A nanobody against a Bacteroidota TNase-like protein

The starting design was a nanobody set against a strand-rich face of a TNase-like domain-containing protein from Bacteroidota. All structures and binding outcomes described here were computed rather than measured.

Target sequence: MLAVWKWNNQQDSVNLKNETFTAKVIRIIDGDTMEVLYKNTPVKVRLAHIDCPEKRGSQPFGSNSKKALSDLCFGQDVVVYGEKYDRYHRLIATVRNNKKQIVNQEMIRQGMAWHFKKYSTDPIYASLELQARKNKIGLWKDPNPIPPWQWRKPKFRNALIR

Starting nanobody, numbered sequentially along the chain: QVQLQESGGGLVQPGGSLRLSCAASGFSIDDYTMGWFRQAPGKEREFVAASLWFIRKTNYADSVKGRFTISTDNAKNTVYLQMNSLNSGDTAVYYCAAAKGGSIRGFRPGNPNYWGQGTQVTVSS

The predicted pose of the binder on its target:
Amino acid sequence: MLAVWKWNNQQDSVNLKNETFTAKVIRIIDGDTMEVLYKNTPVKVRLAHIDCPEKRGSQPFGSNSKKALSDLCFGQDVVVYGEKYDRYHRLIATVRNNKKQIVNQEMIRQGMAWHFKKYSTDPIYASLELQARKNKIGLWKDPNPIPPWQWRKPKFRNALIR
Amino acid sequence: QVQLQESGGGLVQPGGSLRLSCAASGFSIDDYTMGWFRQAPGKEREFVAASLWFIRKTNYADSVKGRFTISTDNAKNTVYLQMNSLNSGDTAVYYCAAAKGGSIRGFRPGNPNYWGQGTQVTVSS
């Protein structure tokens, strides 16, 4: 009895790879990471195609990127397309807000994220980043911005500390 | 009242072309995986094509790749299926379908929330 009951309740754990769904945004973690509530289950979402300045380690614009993401989608019911999970069990996804804006793209357009070219060849994201750079929007106001993937390297941060 | 209304079916010669239309009312196609299925007499309903517009992804059955194109006009809330190089194996009733959620790569007859009434396509020599 208990084993059958537990087996049936295991269905609350969902696999959202290659799935489209609606969920409420319940927490903003940083500029490219949020938590959504899907059928009473919290799901960590990592925005596909983009990489935001690191809030941890105090990278410039990290807090600005978090605020921009919050303004775009916090508390809303959003449409999510999940591509896959990463090694941290976050759903790599594209998110559309209640204004029908693609949140991933808006973060680039506002100069709050980089196009993550290591993992994305999408020409729309490349073009949006180029426009934000040209117009010195957001993080592009810095003439020598450091990409988040470079900021994360311990060797780079150790050199800056000197 | 949710409704999907297909049109554009008919009789066509082998090698010919048709364009099917599916007008949606009662919901926005922006929020759905839109697709086409077909059913020949005595056969199970089979997947033809699907589109998820906001991520710009499409998927096709192998039997129609390169010949059929799914597209949308979001301003008219309408989905199309352009069918080229038609052959006798394409004779079927074609159904428009909408699913809120689910996978574009695994779009199956059990996924749609809504179905159209169907439009007959007949390819005759």

In CDR2, Phe54 lay against target Val79, Tyr81, Thr94, Arg96 and Ile102, while Leu52, Ile55 and Lys57 gathered around the same tyrosine. Binder Arg56 reached target Asp122 and Ile124. CDR1 met target Arg96 through Asp30 and Asp31, and CDR3 hydrogen-bonded to the target backbone at Thr20 and Asn18. Each variant was compared with the parent sequence, the best design up to that point.

Ser28Gln + Asp30Trp + Gly102Pro replaced a light contact with target Lys100, a backbone hydrogen bond to Arg96 and a backbone pairing with Thr20. Carrying these mutations, the binder was predicted to be severely impaired, and no reliable pose emerged. Proline restricts the backbone and lacks an amide hydrogen, which may have disturbed the pairing, although its effect was not isolated.

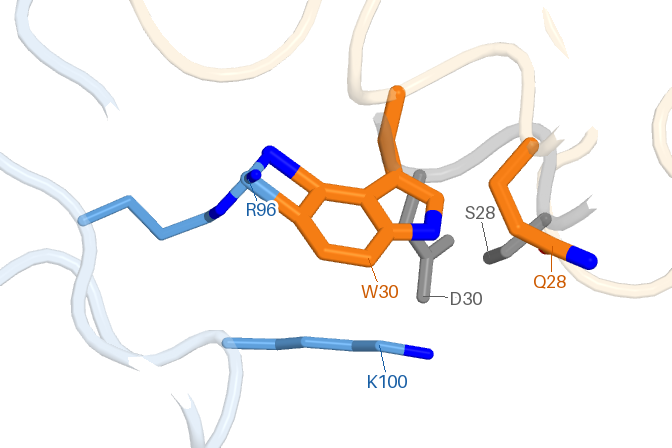
Asp30Trp and Ser28Gln near target Arg96 and Lys100, with old side chains gray, new ones orange and target residues blue. Here and below, any dashes link polar atoms that lie close in one sampled model; the discussion ignores those that don't recur across predictions.

Gly101Ser + Gly102Glu changed the glycines that respectively brushed and paired with target Thr20. The binder was expected to bind less tightly. Glu102 kept the pairing and Ser101 added one with target Phe21, but binder Arg56 lost its salt bridge and Ser103 its hydrogen bond. The loop may have been accommodated at the expense of contacts elsewhere.

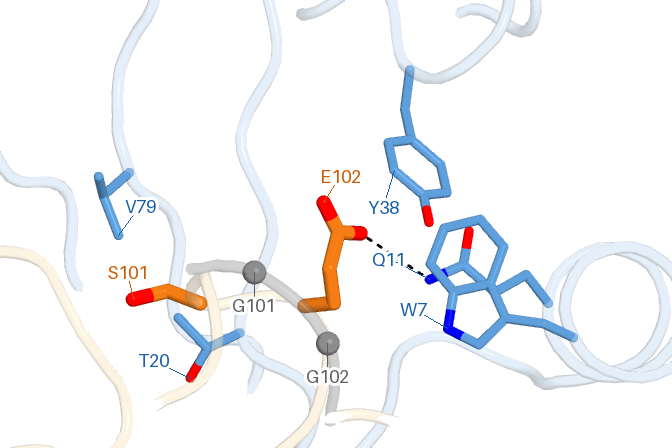
Gly102Glu and Gly101Ser with target Thr20, Tyr38 and Val79, the old binder laid onto the new pose.

Phe54Tyr + Lys57Ile + Gly102Leu altered the central aromatic, a lysine resting on target Tyr81 and the glycine paired with Thr20. The variant showed greatly reduced predicted binding and had no dependable pose. A partly buried hydroxyl or a crowded CDR3 could each have been responsible.

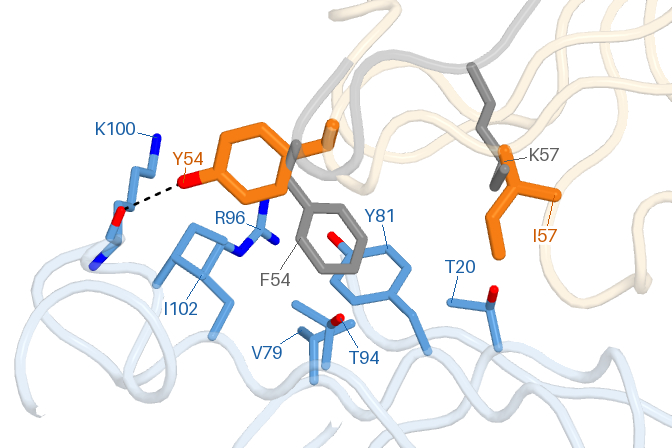
Phe54Tyr and Lys57Ile with target Val79, Tyr81, Thr94 and Arg96.

Asp31Tyr + Gly102Phe put aromatic rings in place of the aspartate bridging to target Arg96 and the glycine at Thr20. Computed affinity fell steeply, and the binder could not be placed with confidence. Lost charge and added bulk were both plausible causes.

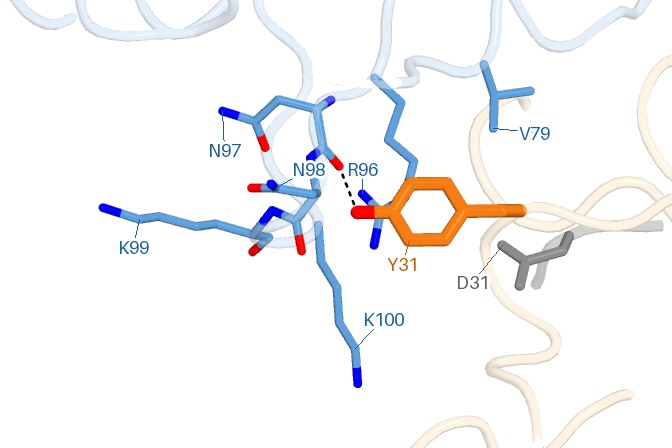
Asp31Tyr beside target Val79, Arg96 and Lys100.

Asp30Ser + Arg56Gly + Ala99Arg changed the residue with a backbone bond to target Arg96, the arginine bridging to Asp122 and an alanine without steady contact. The predicted call was no difference, and the parent sequence stayed. Ser30 kept the backbone bond, while Gly56 and Arg99 made no lasting contact. The Asp122 salt bridge therefore appeared dispensable, at least in this combination.

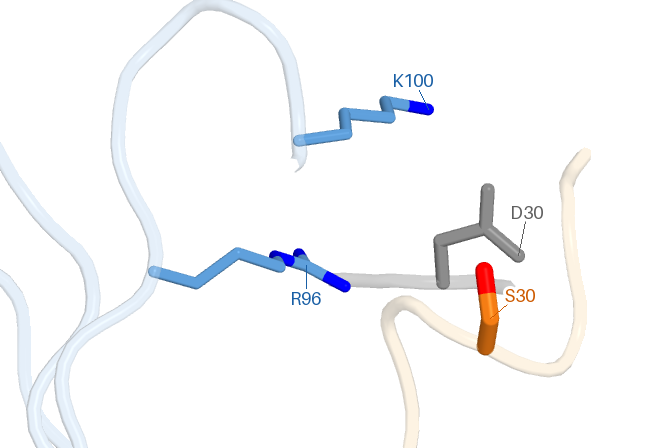
Asp30Ser beside target Arg96 and Lys100.

Gly101Leu + Gly102Thr replaced both glycines next to target Thr20. With these mutations, modelled binding was essentially unchanged, and they were not kept. Leu101 packed against Thr20, whereas Thr102 only grazed it. The new packing may have offset the lost backbone pairing.

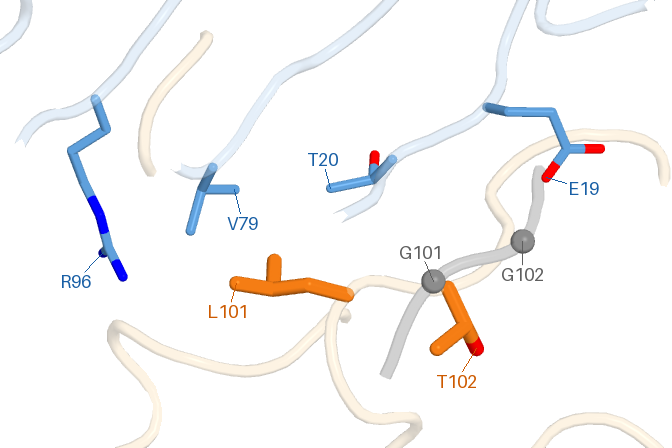
Gly102Thr and Gly101Leu near target Glu19 and Thr20.

Ala99Leu + Gly102Ser changed the noncontacting alanine and the glycine paired with target Thr20. The binder was predicted to hold the target less tightly. Leu99 found no partner and Ser102 kept only a light touch on Thr20, suggesting that the pairing had been lost without compensation.

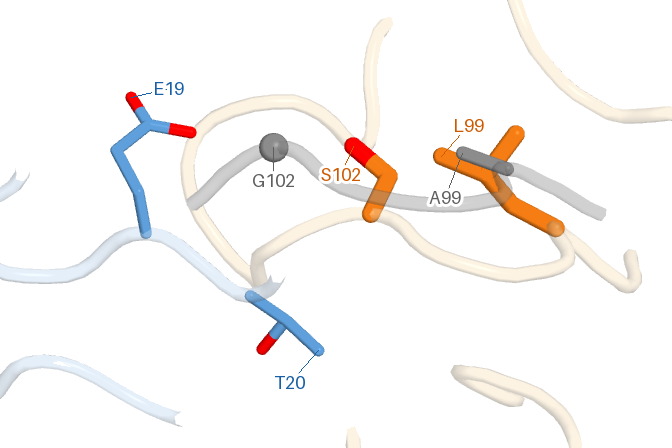
Gly102Ser and Ala99Leu, shown with target Glu19 and Thr20.

Asp31Asn + Gly101Ser + Gly102Ser neutralized the partner of target Arg96 and replaced the glycines at Thr20. This variant showed reduced binding in the prediction. Asn31 made a hydrogen bond in place of the salt bridge, and the serines merely skimmed the target around Glu19 and Thr20. Loss of the backbone pairing again offered a possible explanation.

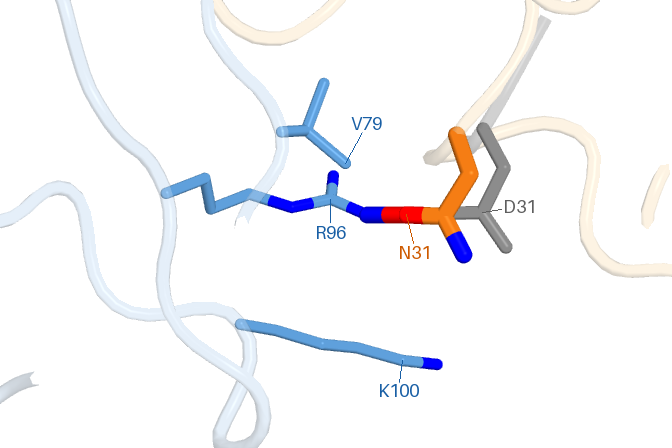
Asp31Asn beside target Val79 and Arg96.

Asp31Met + Lys57Tyr + Gly102Tyr changed residues that engaged target Arg96, Tyr81 and Thr20, respectively. Expected affinity dropped sharply, with no trustworthy pose. The three larger side chains may not have fitted, but their effects could not be separated.

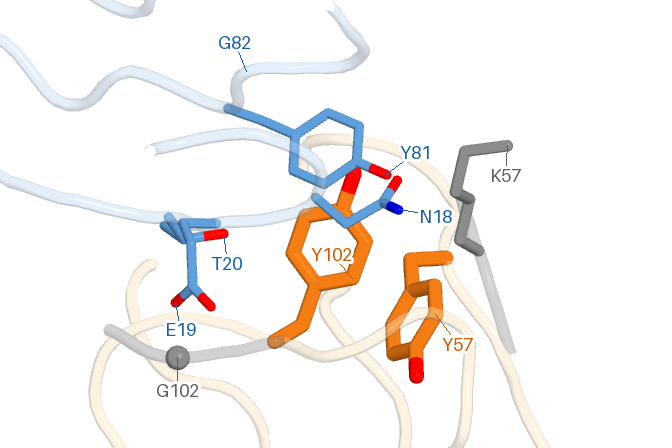
Gly102Tyr and Lys57Tyr near target Thr20 and Tyr81, the variant laid onto the earlier design's pose.

Ile55Val + Ile104Pro shortened a side chain packed against target Tyr81 and Thr94 and replaced one that brushed Asn18. The prediction was better, and this became the parent sequence. Val55 retained the packing, while Pro104 had no steady contact. Binder Gly102 gained a backbone bond to Thr20, although Asp30 lost its bond to Arg96. Proline may have stiffened CDR3 in a useful shape.

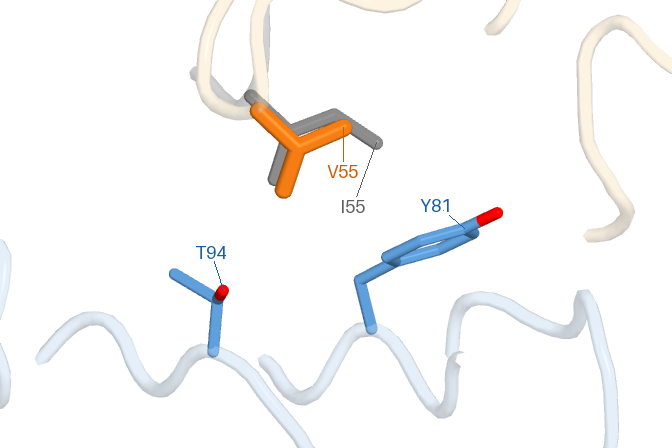
Ile55Val against target Tyr81 and Thr94.

Phe54Val + Gly102Asn replaced the ring spanning the central target patch and the glycine now bonded to target Glu19 and Thr20. So mutated, the binder was much impaired in predicted binding and lacked a credible pose. Valine probably covered too little of the patch, and asparagine may also have disturbed CDR3.

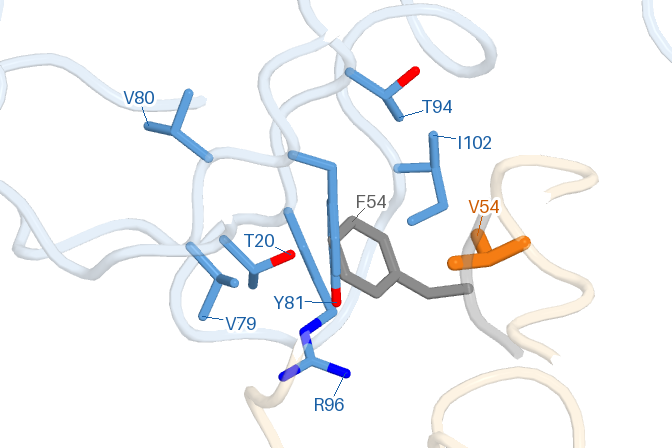
Phe54Val with target Val79, Tyr81, Thr94, Arg96 and Ile102.

Ser103Asp + Pro112Ile + Asn113Asp changed a serine that touched target Asn18 and Tyr81 and bonded to the Asn18 backbone, along with two noncontacting residues. The binder was expected to bind more tightly and became the parent sequence. Asp103 touched both target residues but hydrogen-bonded to Tyr81, whose hydroxyl is a good partner for a carboxylate. Binder Asp30 regained its Arg96 bond and formed a salt bridge with target Lys100. Either gain may have helped; Ile112 and Asp113 made no steady contact.

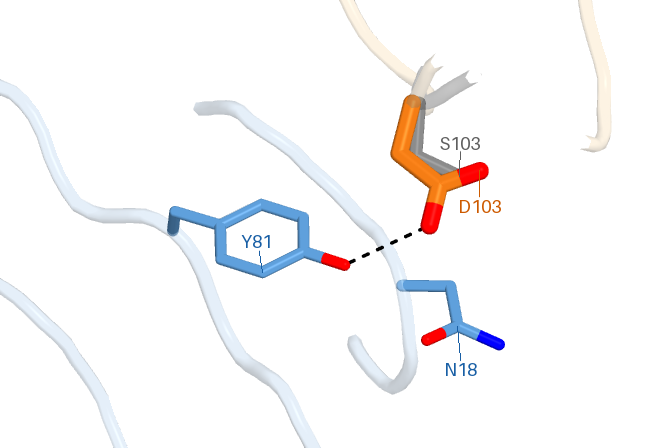
Ser103Asp with target Asn18 and Tyr81.

Asp31Ala + Lys57Arg + Arg105Tyr changed residues that bridged to target Arg96, rested on Tyr81 and hydrogen-bonded to Asn18. The variant showed improved predicted binding and became the parent sequence. Ala31 packed against Val79 and Arg96, Arg57 added a hydrogen bond to its Tyr81 packing, and Tyr105 had no steady contact. Binder Trp53 now reached target Ile102, while Asp30 gave up its backbone bond and Lys100 bridge but formed a salt bridge with Arg96. Closer packing may have outweighed the polar losses.

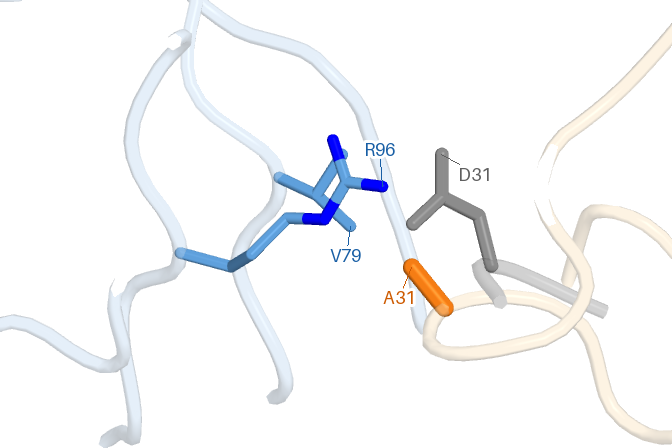
Asp31Ala against target Val79 and Arg96.

Ala31Asp + Gly101Leu + Gly106Arg replaced the alanine on target Val79 and Arg96, a glycine grazing Glu19 and Thr20, and a noncontacting glycine. Modelled affinity fell greatly, and the parent sequence stayed. Asp31 bridged to Arg96, Arg106 bridged to Glu19, and Leu101 packed against Thr20. However, binder Asp30 switched its salt bridge from Arg96 to Lys100, Leu52 moved from Tyr81 to Thr20, and Trp53 left Ile102. The new ion pairs apparently did not repay the disturbed CDR2 packing.

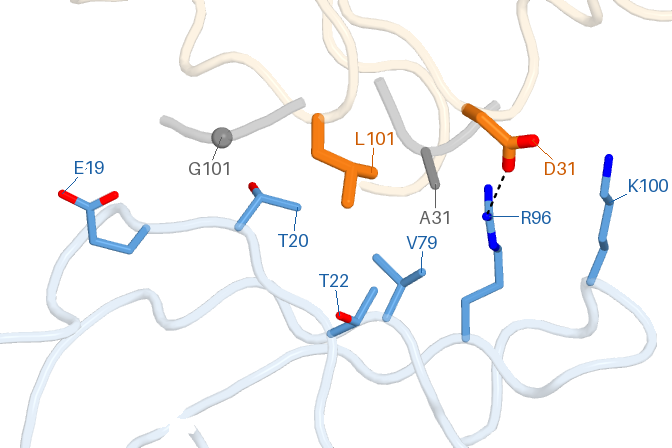
Ala31Asp and Gly101Leu with target Thr20, Val79 and Arg96.

Ser28Thr + Asp103Glu enlarged residues hydrogen-bonded to target Lys100 and Tyr81, respectively. The predicted call was far worse. Thr28 kept its bond, but Glu103 left Tyr81 and lay against Asn18. Binder Trp53 lost target Ile102, and Gly102 lost its bond to Glu19. The extra methylene may have carried the carboxylate past its partner, though threonine could have contributed.

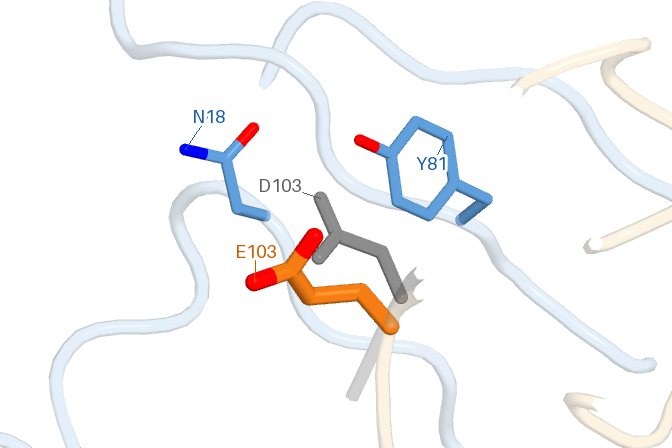
Asp103Glu with target Asn18 and Tyr81.

The best design carried Asp31Ala + Ile55Val + Lys57Arg + Ser103Asp + Ile104Pro + Arg105Tyr + Pro112Ile + Asn113Asp. It was predicted to bind far better than the start, with a confidently modelled interface.

Final sequence: QVQLQESGGGLVQPGGSLRLSCAASGFSIDAYTMGWFRQAPGKEREFVAASLWFVRRTNYADSVKGRFTISTDNAKNTVYLQMNSLNSGDTAVYYCAAAKGGDPYGFRPGNIDYWGQGTQVTVSS

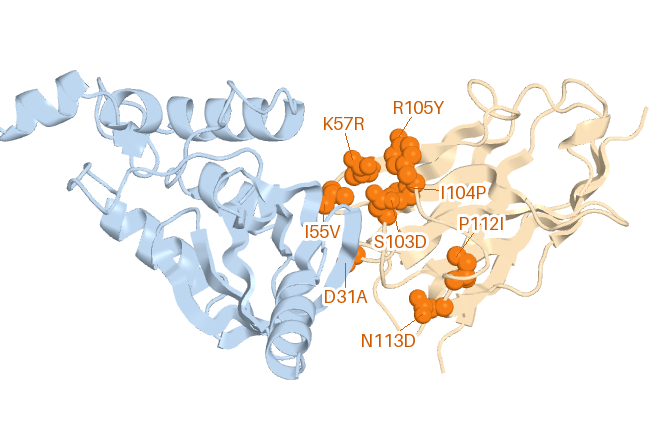
The final complex, with the target pale blue, the binder pale orange and side chains differing from the start as orange spheres.

The predictions favored a binder centered on target Tyr81 and the neighboring Val79, Thr94, Arg96 and Ile102. Binder Phe54 covered this patch, flanked by hydrophobic Leu52, Trp53 and Val55, while Arg57 and the short carboxylate of Asp103 hydrogen-bonded to Tyr81. In CDR1, small Ala31 suited Val79 and Arg96, leaving Asp30 to pair with the arginine and Ser28 with target Lys100. Binder Gly102 supplied backbone bonds to target Glu19 and Thr20. No variant replacing it improved, and only the one pairing Thr102 with Leu101 held level.

The predictions argued against bulk or proline at binder position 102, replacing Phe54, lengthening Asp103, and adding salt bridges at the expense of CDR2 packing. Because mutations always came in groups, these preferences remained inferences about individual positions.